# Reading an Antibody Interface on FN3con, Mutant by Mutant

Target, FN3con, a synthetic consensus fibronectin type III domain: MHHHHHHLVPRGSPSPPGNLRVTDVTSTSVTLSWEPPPGPITGYRVEYREAGGEWKEVTVPGSETSYTVTGLKPGTEYEFRVRAVNGAGEGPPSSVSVTT

Starting antibody Fv, heavy chain then light chain: VH: EVQLQQSGAELVKPGASVKLSCTASGFTFYNDLIHWVKQRPEQGLEWIGRILPQNGGTKYDPKFQGKATITADTSSNTAYLQLSSLTSEDTAVYYCARFDFEGYWGQGTTLTVSS VL: DIVLTQSQKFMSTSVGDRVSVTCKASQNIGQDLAWYQQKPGQSPKALIYSAAYRASGVPDRFTGSGSGTDFTLTISNVQSEDLAEYFCQQENYLPYTFGGGTKLEIK

Structure prediction before any mutation:
């Protein structure tokens, strides 16, 4: 389910993660890798859903540049988004899609 | 740089089929959704569907089920839109597109269906 | 299907002005709304995605705001090259849908 942002993106929020890619796929998991955008990053939000379904999310420490999403259904198309987070807020996502 | 290069204009007769192409460069085609969009002056923009090239998985607007077939060839980074049983209602500009932060649209392919 | 309504089909303004183009969704789409600019004879160009993030290379005078059902594209300090049609698009629910467009004329 969505939640509301009240106004404009805060000044100084991060750019999207660079080079977002799928580095491993199993029947029940997907490993994402990315490059940090410029500037200090305090965290990442990894969002995912079955194509057309509800979004789920996890928070990843800013020191990480990869994450493995587990507990996925086999043979299922998923959409993944990764947003960077800094002191000013969260930025726009980069996205990939993959079938397990 | 991201590019989506579409095939040239088509003039076809009613009842025929046509296959339009969209060749991608500058991004990871395999794991990115390629969308197709129809534009007519009076009806505006209509999303036809999209494909995941990894496995050829498609989703369509129900209005285009049976009319449109989207395929992809990962060896050439090319997506295709096939339109069947053409009528004058299919006369339009057709775009392929990638919807993300750097959202890119191909230059469009004009299809004219005329007797 | 989610209907996106751009209530103003035509707007007229002058260089240096500030204009706002609105888009109302028939149901809550969160932040999953993009804005495009289309000049005559050209393909659409991304301006804003995720409601408020400027696409690469888009001047600061273009800003997006809103969430849920009510969204706004604001063009500050309008320039003569901003003569175009502007439309919104939602990417939350299939089928993806577009607004009917707003044509901006510059006096």

Residues were numbered sequentially along each chain. The structures and the binding effects were all computed with a model; nothing here was measured.

The site on the target combined two kinds of surface. Its strands offered acidic Glu77 and Glu79, basic Arg49, Arg81 and Arg83, and a stretch from Ser94 to Thr99 rich in serine and valine. Its loops added Glu90, Gly91, Pro92 and Pro93. In the starting model, the heavy chain lay over Glu77 and the Ser97 to Thr99 stretch, while the light chain covered Arg81 and the Gly91-Pro92 loop. Each mutant below was built on the current lead, meaning the best design so far, and compared with it.

## 1. Light-chain Gly30Arg

Gly30 sat in CDR-L1 and made no steady contact with the target. The mutation put a long, positively charged side chain in its place.

Predicted affinity was lower, so the starting design remained the current lead. The modelled Arg30 did find partners: a salt bridge with the target's Glu47 and packing against Trp55. These contacts look favorable, and they do not explain the drop.

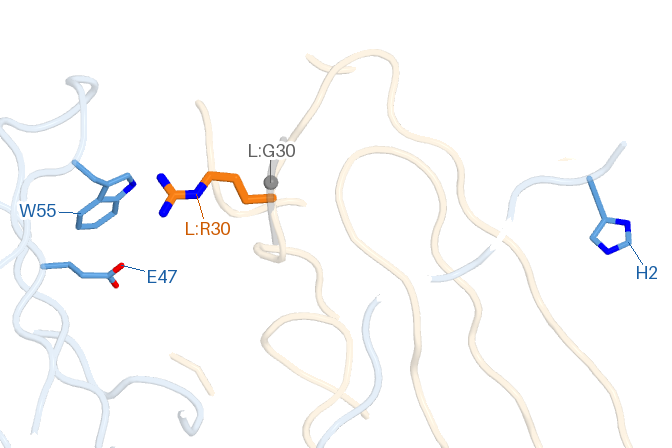
Light-chain Gly30Arg with target residues His2, Glu47 and Trp55; the old side chain is gray, the new one orange and the target's residues blue. The close-ups each come from a single predicted structure, whose polar contacts are dashed; the text follows the consensus of the predictions, so the two can differ.

## 2. Heavy-chain Arg50Glu + light-chain Gly30Leu + light-chain Tyr49Phe

Arg50, in CDR-H2, formed a salt bridge with the target's Glu77. Light-chain Gly30 again had no steady contact, and Tyr49, a framework residue beside CDR-L2, packed on Pro92.

The triple mutant was strongly disfavored by the calculation, and the lead did not change. The model could not place this mutant with confidence, so its new contacts cannot be read. Glu50 would have set a negative charge where a positive one had met Glu77, a likely source of repulsion, but three mutations came together and the loss cannot be assigned to one.

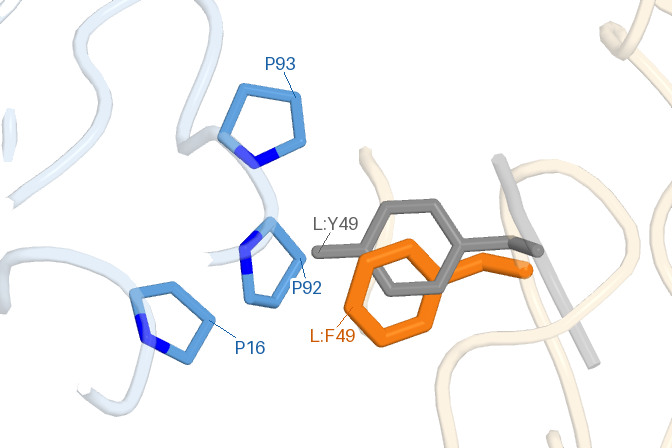
Light-chain Tyr49Phe near target residues Pro16, Pro92 and Pro93.

## 3. Light-chain Asp32Ser + light-chain Tyr53Phe

Asp32, in CDR-L1, held a salt bridge with the target's Arg81. Tyr53, in CDR-L2, packed on Val9, Gly91 and Pro92, and its side chain hydrogen-bonded to the backbone of Glu90.

Computed binding went down sharply, and the lead stayed in place. Once more the predicted pose was too uncertain to interpret. Serine has no charge to offer Arg81, and phenylalanine lacks the hydroxyl that tyrosine used for hydrogen bonding. Either loss could have contributed.

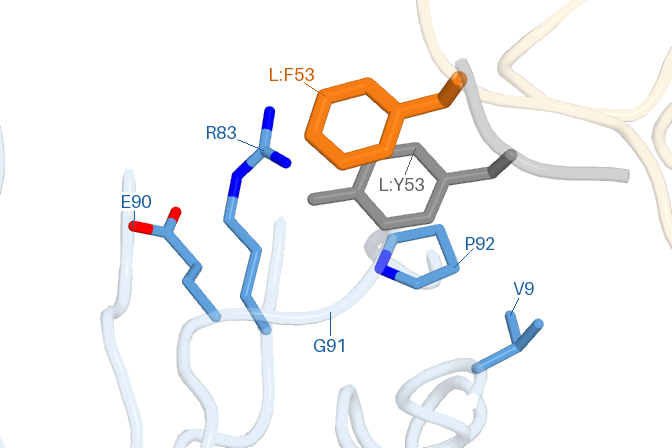
Light-chain Tyr53Phe with target residues Val9, Arg83, Glu90, Gly91 and Pro92.

## 4. Heavy-chain Asp32Arg

Heavy-chain Asp32, in CDR-H1, had no steady target contact. The mutation reversed its charge and lengthened the side chain.

The calculation saw essentially no difference, and the lead was kept. In the model, the Arg32 side chain hydrogen-bonded to the backbone of the target's Leu20 and Ser95, while heavy-chain Phe101 came to pack on Arg81 and Ser95. Why these additions brought no predicted gain is not evident from the contacts.

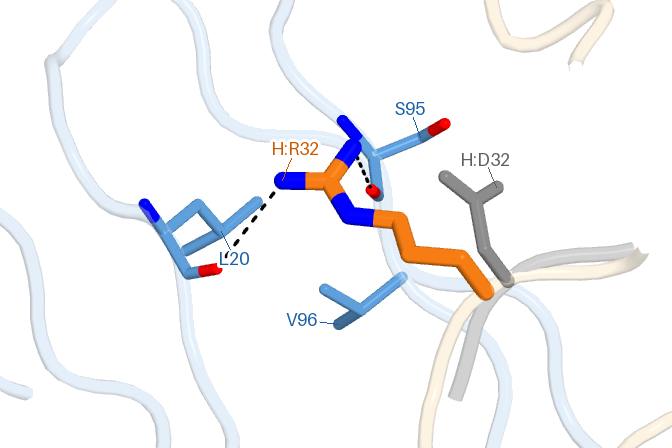
Heavy-chain Asp32Arg with target residues Leu20, Ser95 and Val96.

## 5. Heavy-chain Asn55Ser + light-chain Tyr53Phe

Asn55, in CDR-H2, hydrogen-bonded to the target's Thr99. Light-chain Tyr53 still had the contacts described earlier, with Val9, Gly91, Pro92 and the backbone of Glu90.

This double mutant was favored by the calculation and became the current lead. Ser55 kept the hydrogen bond to Thr99 and also packed on it. Phe53 held on to Gly91 and Pro92 but gave up Val9 and Glu90. An aromatic ring probably suits that glycine-proline surface even without a hydroxyl, although the gain belongs to the pair. Since Phe53 was acceptable here, suspicion for the earlier loss shifts toward light-chain Asp32Ser.

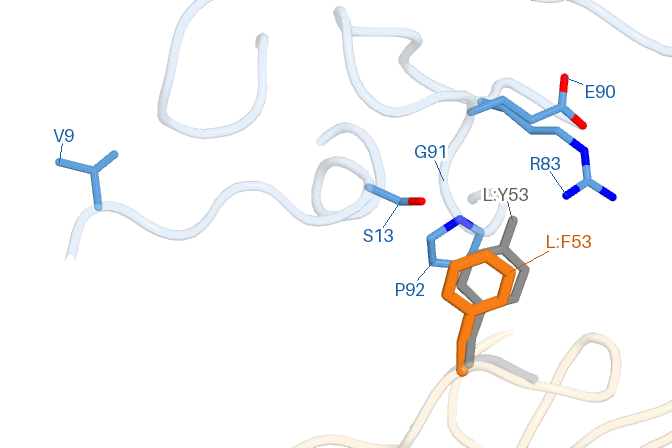
Light-chain Tyr53Phe with target residues Val9, Ser13, Arg83, Glu90, Gly91 and Pro92.

## 6. Light-chain Tyr49Phe

This mutation, seen before within a triple mutant, was now made alone. Tyr49 packed on the target's Pro92.

Predicted affinity was practically unchanged, and the lead stood. Phe49 made no steady contact in the model, which suggests that little depended on the tyrosine's hydroxyl or on its packing with Pro92. The earlier triple mutant's large loss therefore more likely came from heavy-chain Arg50Glu, light-chain Gly30Leu or both.

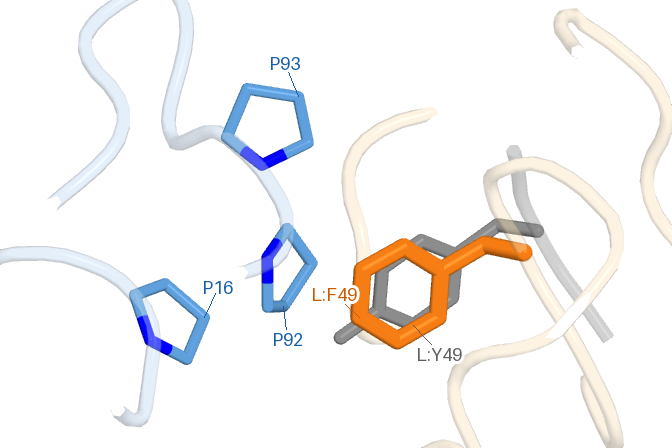
Light-chain Tyr49Phe, made alone, with target residues Pro16, Pro92 and Pro93.

## 7. Heavy-chain Asn31Ser + heavy-chain Leu33Tyr

Both positions lie in CDR-H1. Asn31 packed on the target's Val22 and Val96, shared a backbone-to-backbone hydrogen bond with Ser97, and used its side chain for another bond to the Ser97 backbone. Leu33 packed on Ser97.

The mutant was predicted to bind far less well, leaving the lead as it was. Ser31 kept only the backbone-to-backbone bond. Tyr33 gained a hydrogen bond to Glu77 and packed on Glu77, Glu79 and Ser97, while heavy-chain Arg50 added a salt bridge with Glu79. With contacts lost at one position and gained at the other, the model does not account for so large a fall.

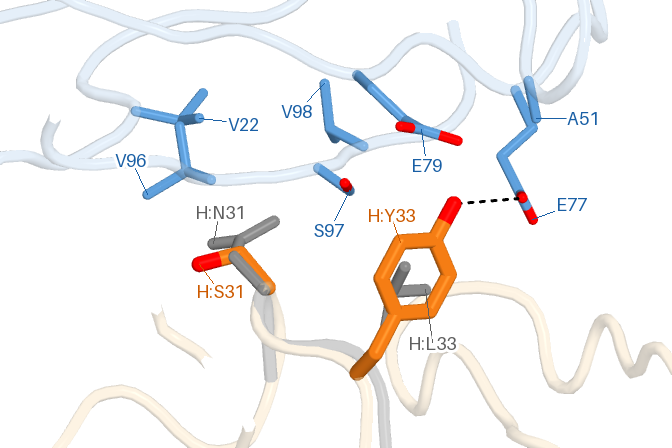
Heavy-chain Asn31Ser and Leu33Tyr with target residues Val22, Ala51, Glu77, Glu79, Val96, Ser97 and Val98.

## 8. Heavy-chain Asn31Thr + heavy-chain Leu33Tyr + heavy-chain Phe101Asp

Asn31 and Leu33 began with the contacts just described. Phe101, in CDR-H3, only grazed the target's Pro93.

Computed binding went up, and this triple mutant became the current lead. Thr31 kept the backbone-to-backbone bond with Ser97, Tyr33 made the same contacts with Glu77, Glu79 and Ser97, and Arg50 again bridged to Glu79. Asp101 packed on Ser94 and Ser95 and hydrogen-bonded to Ser95, including its backbone. A small, charged side chain plausibly suits these polar serines better than phenylalanine did. Still, Thr31 also differed from the previous Ser31, so the gain cannot be pinned on Asp101.

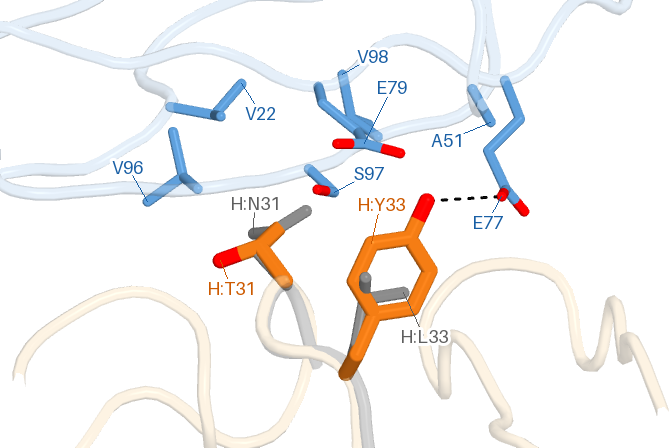
Heavy-chain Asn31Thr and Leu33Tyr with target residues Val22, Ala51, Glu77, Glu79, Val96, Ser97 and Val98.

## 9. Heavy-chain Thr31Ile + light-chain Ile29Val

Thr31 contributed its backbone-to-backbone hydrogen bond with the target's Ser97. Ile29, in CDR-L1, had no steady contact.

The pair was heavily disfavored by the calculation, and the lead held. Ile31 preserved the backbone bond and added packing on Val96, Val29 still touched nothing steadily, and heavy-chain Tyr33 gained a hydrogen bond to Glu79. On contacts alone the mutant looks no poorer, so the cause remains unexplained.

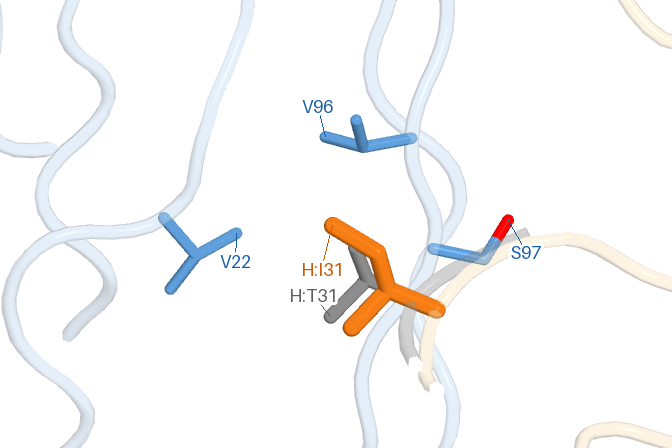
Heavy-chain Thr31Ile with target residues Val22, Val96 and Ser97.

## 10. Light-chain Phe53Val

Phe53, in CDR-L2, packed on the target's Gly91 and Pro92. Valine is also hydrophobic, but smaller and without a ring.

This single mutation was predicted to diminish binding greatly, and the lead was retained. The model offered no reliable pose, so any replacement contacts are unknown. Valine probably presents too little surface to cover the area that the aromatic ring had filled.

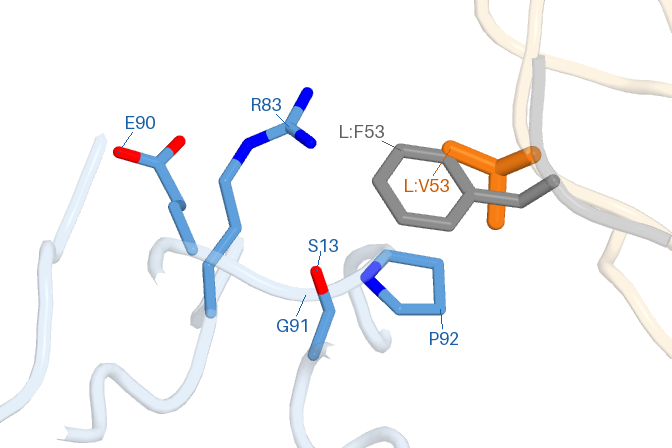
Light-chain Phe53Val, laid onto the earlier design's pose, with target residues Ser13, Arg83, Glu90, Gly91 and Pro92.

## 11. Heavy-chain Asp100Leu

Asp100, in CDR-H3, used its backbone to hydrogen-bond to the target's Ser95. The mutation swapped a charged side chain for a hydrophobic one.

Predicted affinity came out about level, and the lead was not replaced. Leu100 lost the hydrogen bond and merely brushed Glu79, Pro93 and Ser95, while heavy-chain Tyr33 gained a hydrogen bond to Glu79. Because the original bond came from the backbone, the aspartate side chain itself may have mattered little.

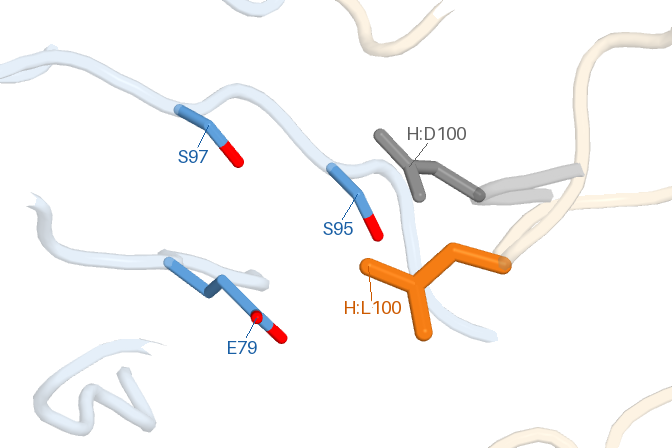
Heavy-chain Asp100Leu with target residues Glu79, Ser95 and Ser97.

## 12. Heavy-chain Asp32Arg

This CDR-H1 mutation returned in a changed setting, with Thr31, Tyr33 and Asp101 now present in the heavy chain. Asp32 made only slight contact with the target's Ser95 and Val96.

This time predicted affinity was higher, and the mutant became the current lead. The Arg32 side chain hydrogen-bonded to the Ser95 backbone and packed on Ser95 and Val96. Heavy-chain Asp101 and light-chain Tyr49 both reached Pro93, though Asp101 kept only its bond to the Ser95 backbone. Arginine's length and polarity likely help it engage this strand, but the earlier neutral result shows that the benefit depended on the surroundings.

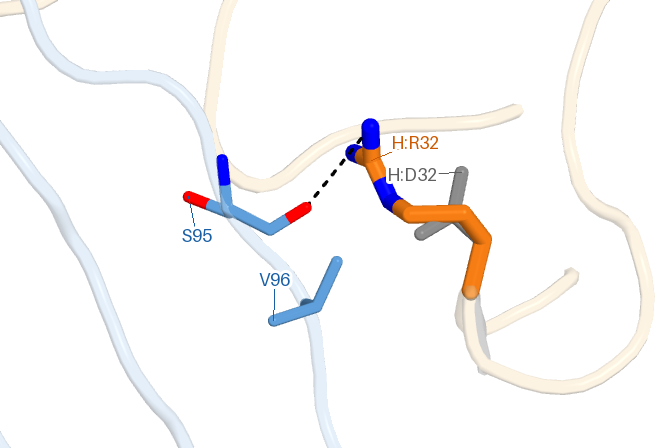
Heavy-chain Asp32Arg in the later design, with target residues Ser95 and Val96.

## 13. Heavy-chain Asp101Glu

Asp101, in CDR-H3, packed on the target's Pro93, Ser94 and Ser95, and its side chain hydrogen-bonded to the Ser95 backbone. Glutamate keeps the charge but is longer.

Computed binding went down by a large margin, so the lead remained. Glu101 hydrogen-bonded to Ser94 and packed there, losing its contacts with Pro93 and Ser95. Arg32 stopped packing on Ser95, and Tyr49 left Pro93, although Asp100 gained contacts with Ser95. The extra length seems to fit poorly here, even with the same charge.

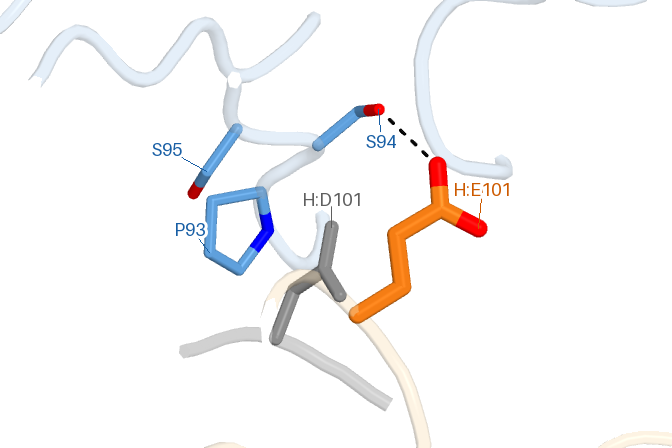
Heavy-chain Asp101Glu with target residues Pro93, Ser94 and Ser95.

## 14. Heavy-chain Leu52Trp

Leu52, in CDR-H2, packed on the target's Glu77, Ser97 and Val98. Tryptophan offered a much larger aromatic side chain.

The calculation strongly disfavored the exchange, and the lead carried on. No trustworthy placement emerged for the mutant. Tryptophan's bulk was probably too much for the space that leucine had occupied.

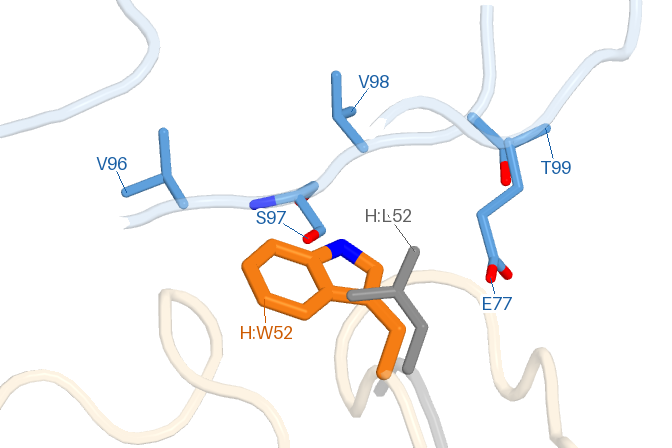
Heavy-chain Leu52Trp, laid onto the earlier design's pose, with target residues Glu77, Val96, Ser97, Val98 and Thr99.

## 15. Heavy-chain Thr31His + light-chain Ser50Arg + light-chain Tyr93Ile

Thr31 packed on the target's Val22 and shared its backbone bond with Ser97. Light-chain Ser50, in CDR-L2, hydrogen-bonded to Arg83, and Tyr93, in CDR-L3, lightly touched Glu54.

The triple mutant was predicted to bind less well, and the lead was unchanged. His31 gained contacts with Val96, Val98 and the Ser97 backbone, and Tyr33 gained a hydrogen bond to Glu79. But light-chain Arg50 lay close to Arg81 and Arg83, Ile93 had no steady contact, and Asp101 lost its packing on Pro93, Ser94 and Ser95. Repulsion between like charges around Arg50 is a reasonable suspect, though not an isolated one.

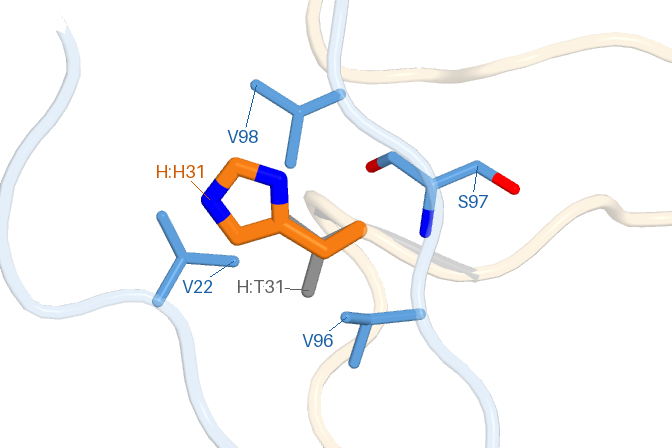
Heavy-chain Thr31His with target residues Val22, Val96, Ser97 and Val98.

## 16. Heavy-chain Tyr33Ile + heavy-chain Asp101Tyr

Tyr33 hydrogen-bonded to the target's Glu77 and packed on Glu77, Glu79 and Ser97. Asp101 packed on Pro93, Ser94 and Ser95 and bonded to the Ser95 backbone.

Predicted affinity was far lower, and the lead was kept. Ile33 retained only Ser97, and Tyr101 moved to Pro16. Heavy-chain Arg50 also lost its salt bridge with Glu79. Isoleucine cannot hydrogen-bond through its side chain, which fits the loss at Glu77, but both mutations removed contacts and their shares cannot be separated.

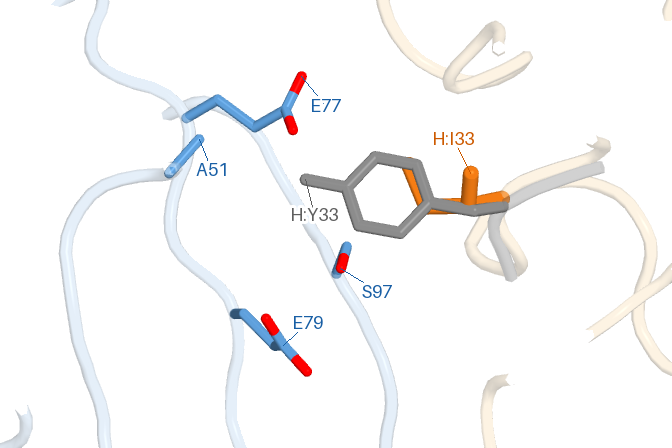
Heavy-chain Tyr33Ile with target residues Ala51, Glu77, Glu79 and Ser97.

## 17. Heavy-chain Tyr33Arg + light-chain Phe53Leu

Tyr33 again started with its contacts to Glu77, Glu79 and Ser97, and light-chain Phe53 with its packing on Gly91 and Pro92.

The double mutant was predicted to lose a great deal of binding, and the lead stayed. Arg33 formed salt bridges with Glu77 and Glu79, but heavy-chain Arg50 lost its own bridge to Glu79. Leu53 kept Pro92 and lost Gly91. The new arginine may simply have competed with Arg50 for the same acidic partner, while the loss of the aromatic ring at position 53 may also have contributed.

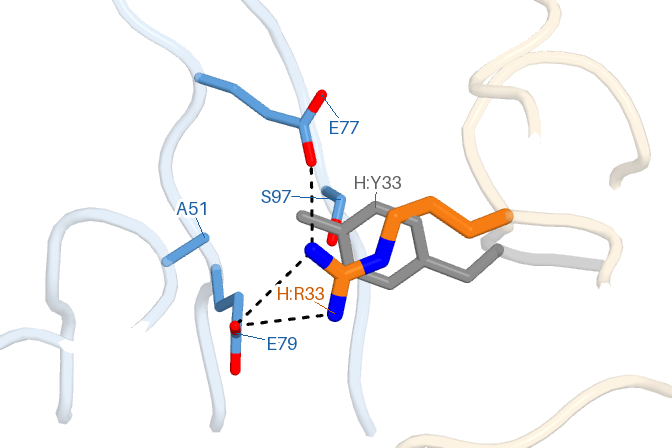
Heavy-chain Tyr33Arg with target residues Ala51, Glu77, Glu79 and Ser97.

## The final design

The best design overall was the mutant from section 12. It carried heavy-chain Asn31Thr, Asp32Arg, Leu33Tyr, Asn55Ser and Phe101Asp, plus light-chain Tyr53Phe. Its computed binding was far better than that of the starting antibody, and its predicted interface was confident.

Final antibody Fv, heavy chain then light chain: VH: EVQLQQSGAELVKPGASVKLSCTASGFTFYTRYIHWVKQRPEQGLEWIGRILPQSGGTKYDPKFQGKATITADTSSNTAYLQLSSLTSEDTAVYYCARFDDEGYWGQGTTLTVSS VL: DIVLTQSQKFMSTSVGDRVSVTCKASQNIGQDLAWYQQKPGQSPKALIYSAAFRASGVPDRFTGSGSGTDFTLTISNVQSEDLAEYFCQQENYLPYTFGGGTKLEIK

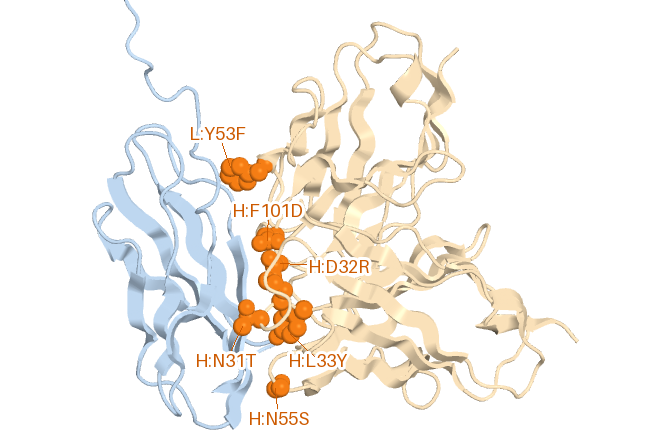
The whole final complex, with the target in pale blue, the binder in pale orange and the side chains that differ from the start as orange spheres.

## What this target wants from a binder

For the acidic pair Glu77 and Glu79, the predictions favored heavy-chain Arg50 for charge and Tyr33 for hydrogen bonding and packing. Isoleucine and arginine at 33 both appeared in much poorer mutants, each alongside another mutation. Tyr33 was not sufficient by itself, since it also appeared in a poor mutant.

Along Ser94 to Val96, the predictions favored a short acidic side chain at heavy-chain 101 and arginine at 32. Glutamate at 101 was clearly disfavored, while the value of Arg32 depended on its context. Beside them, Leu52 is best left at its modest size, and Thr31 is the safest choice seen at its position, for reasons the contacts do not reveal.

On the light chain, position 53 needs an aromatic side chain against Gly91 and Pro92: valine alone was strongly disfavored. Asp32 is worth keeping opposite Arg81, although its replacement was tested only in a pair. Added positive charge near Arg81 and Arg83 looks risky. Light-chain 49 and heavy-chain 100 tolerated the changes tried alone, so they appear less critical. The broader lesson is that a new contact is not a guarantee: several mutants gained salt bridges or hydrogen bonds and were still predicted to bind less well.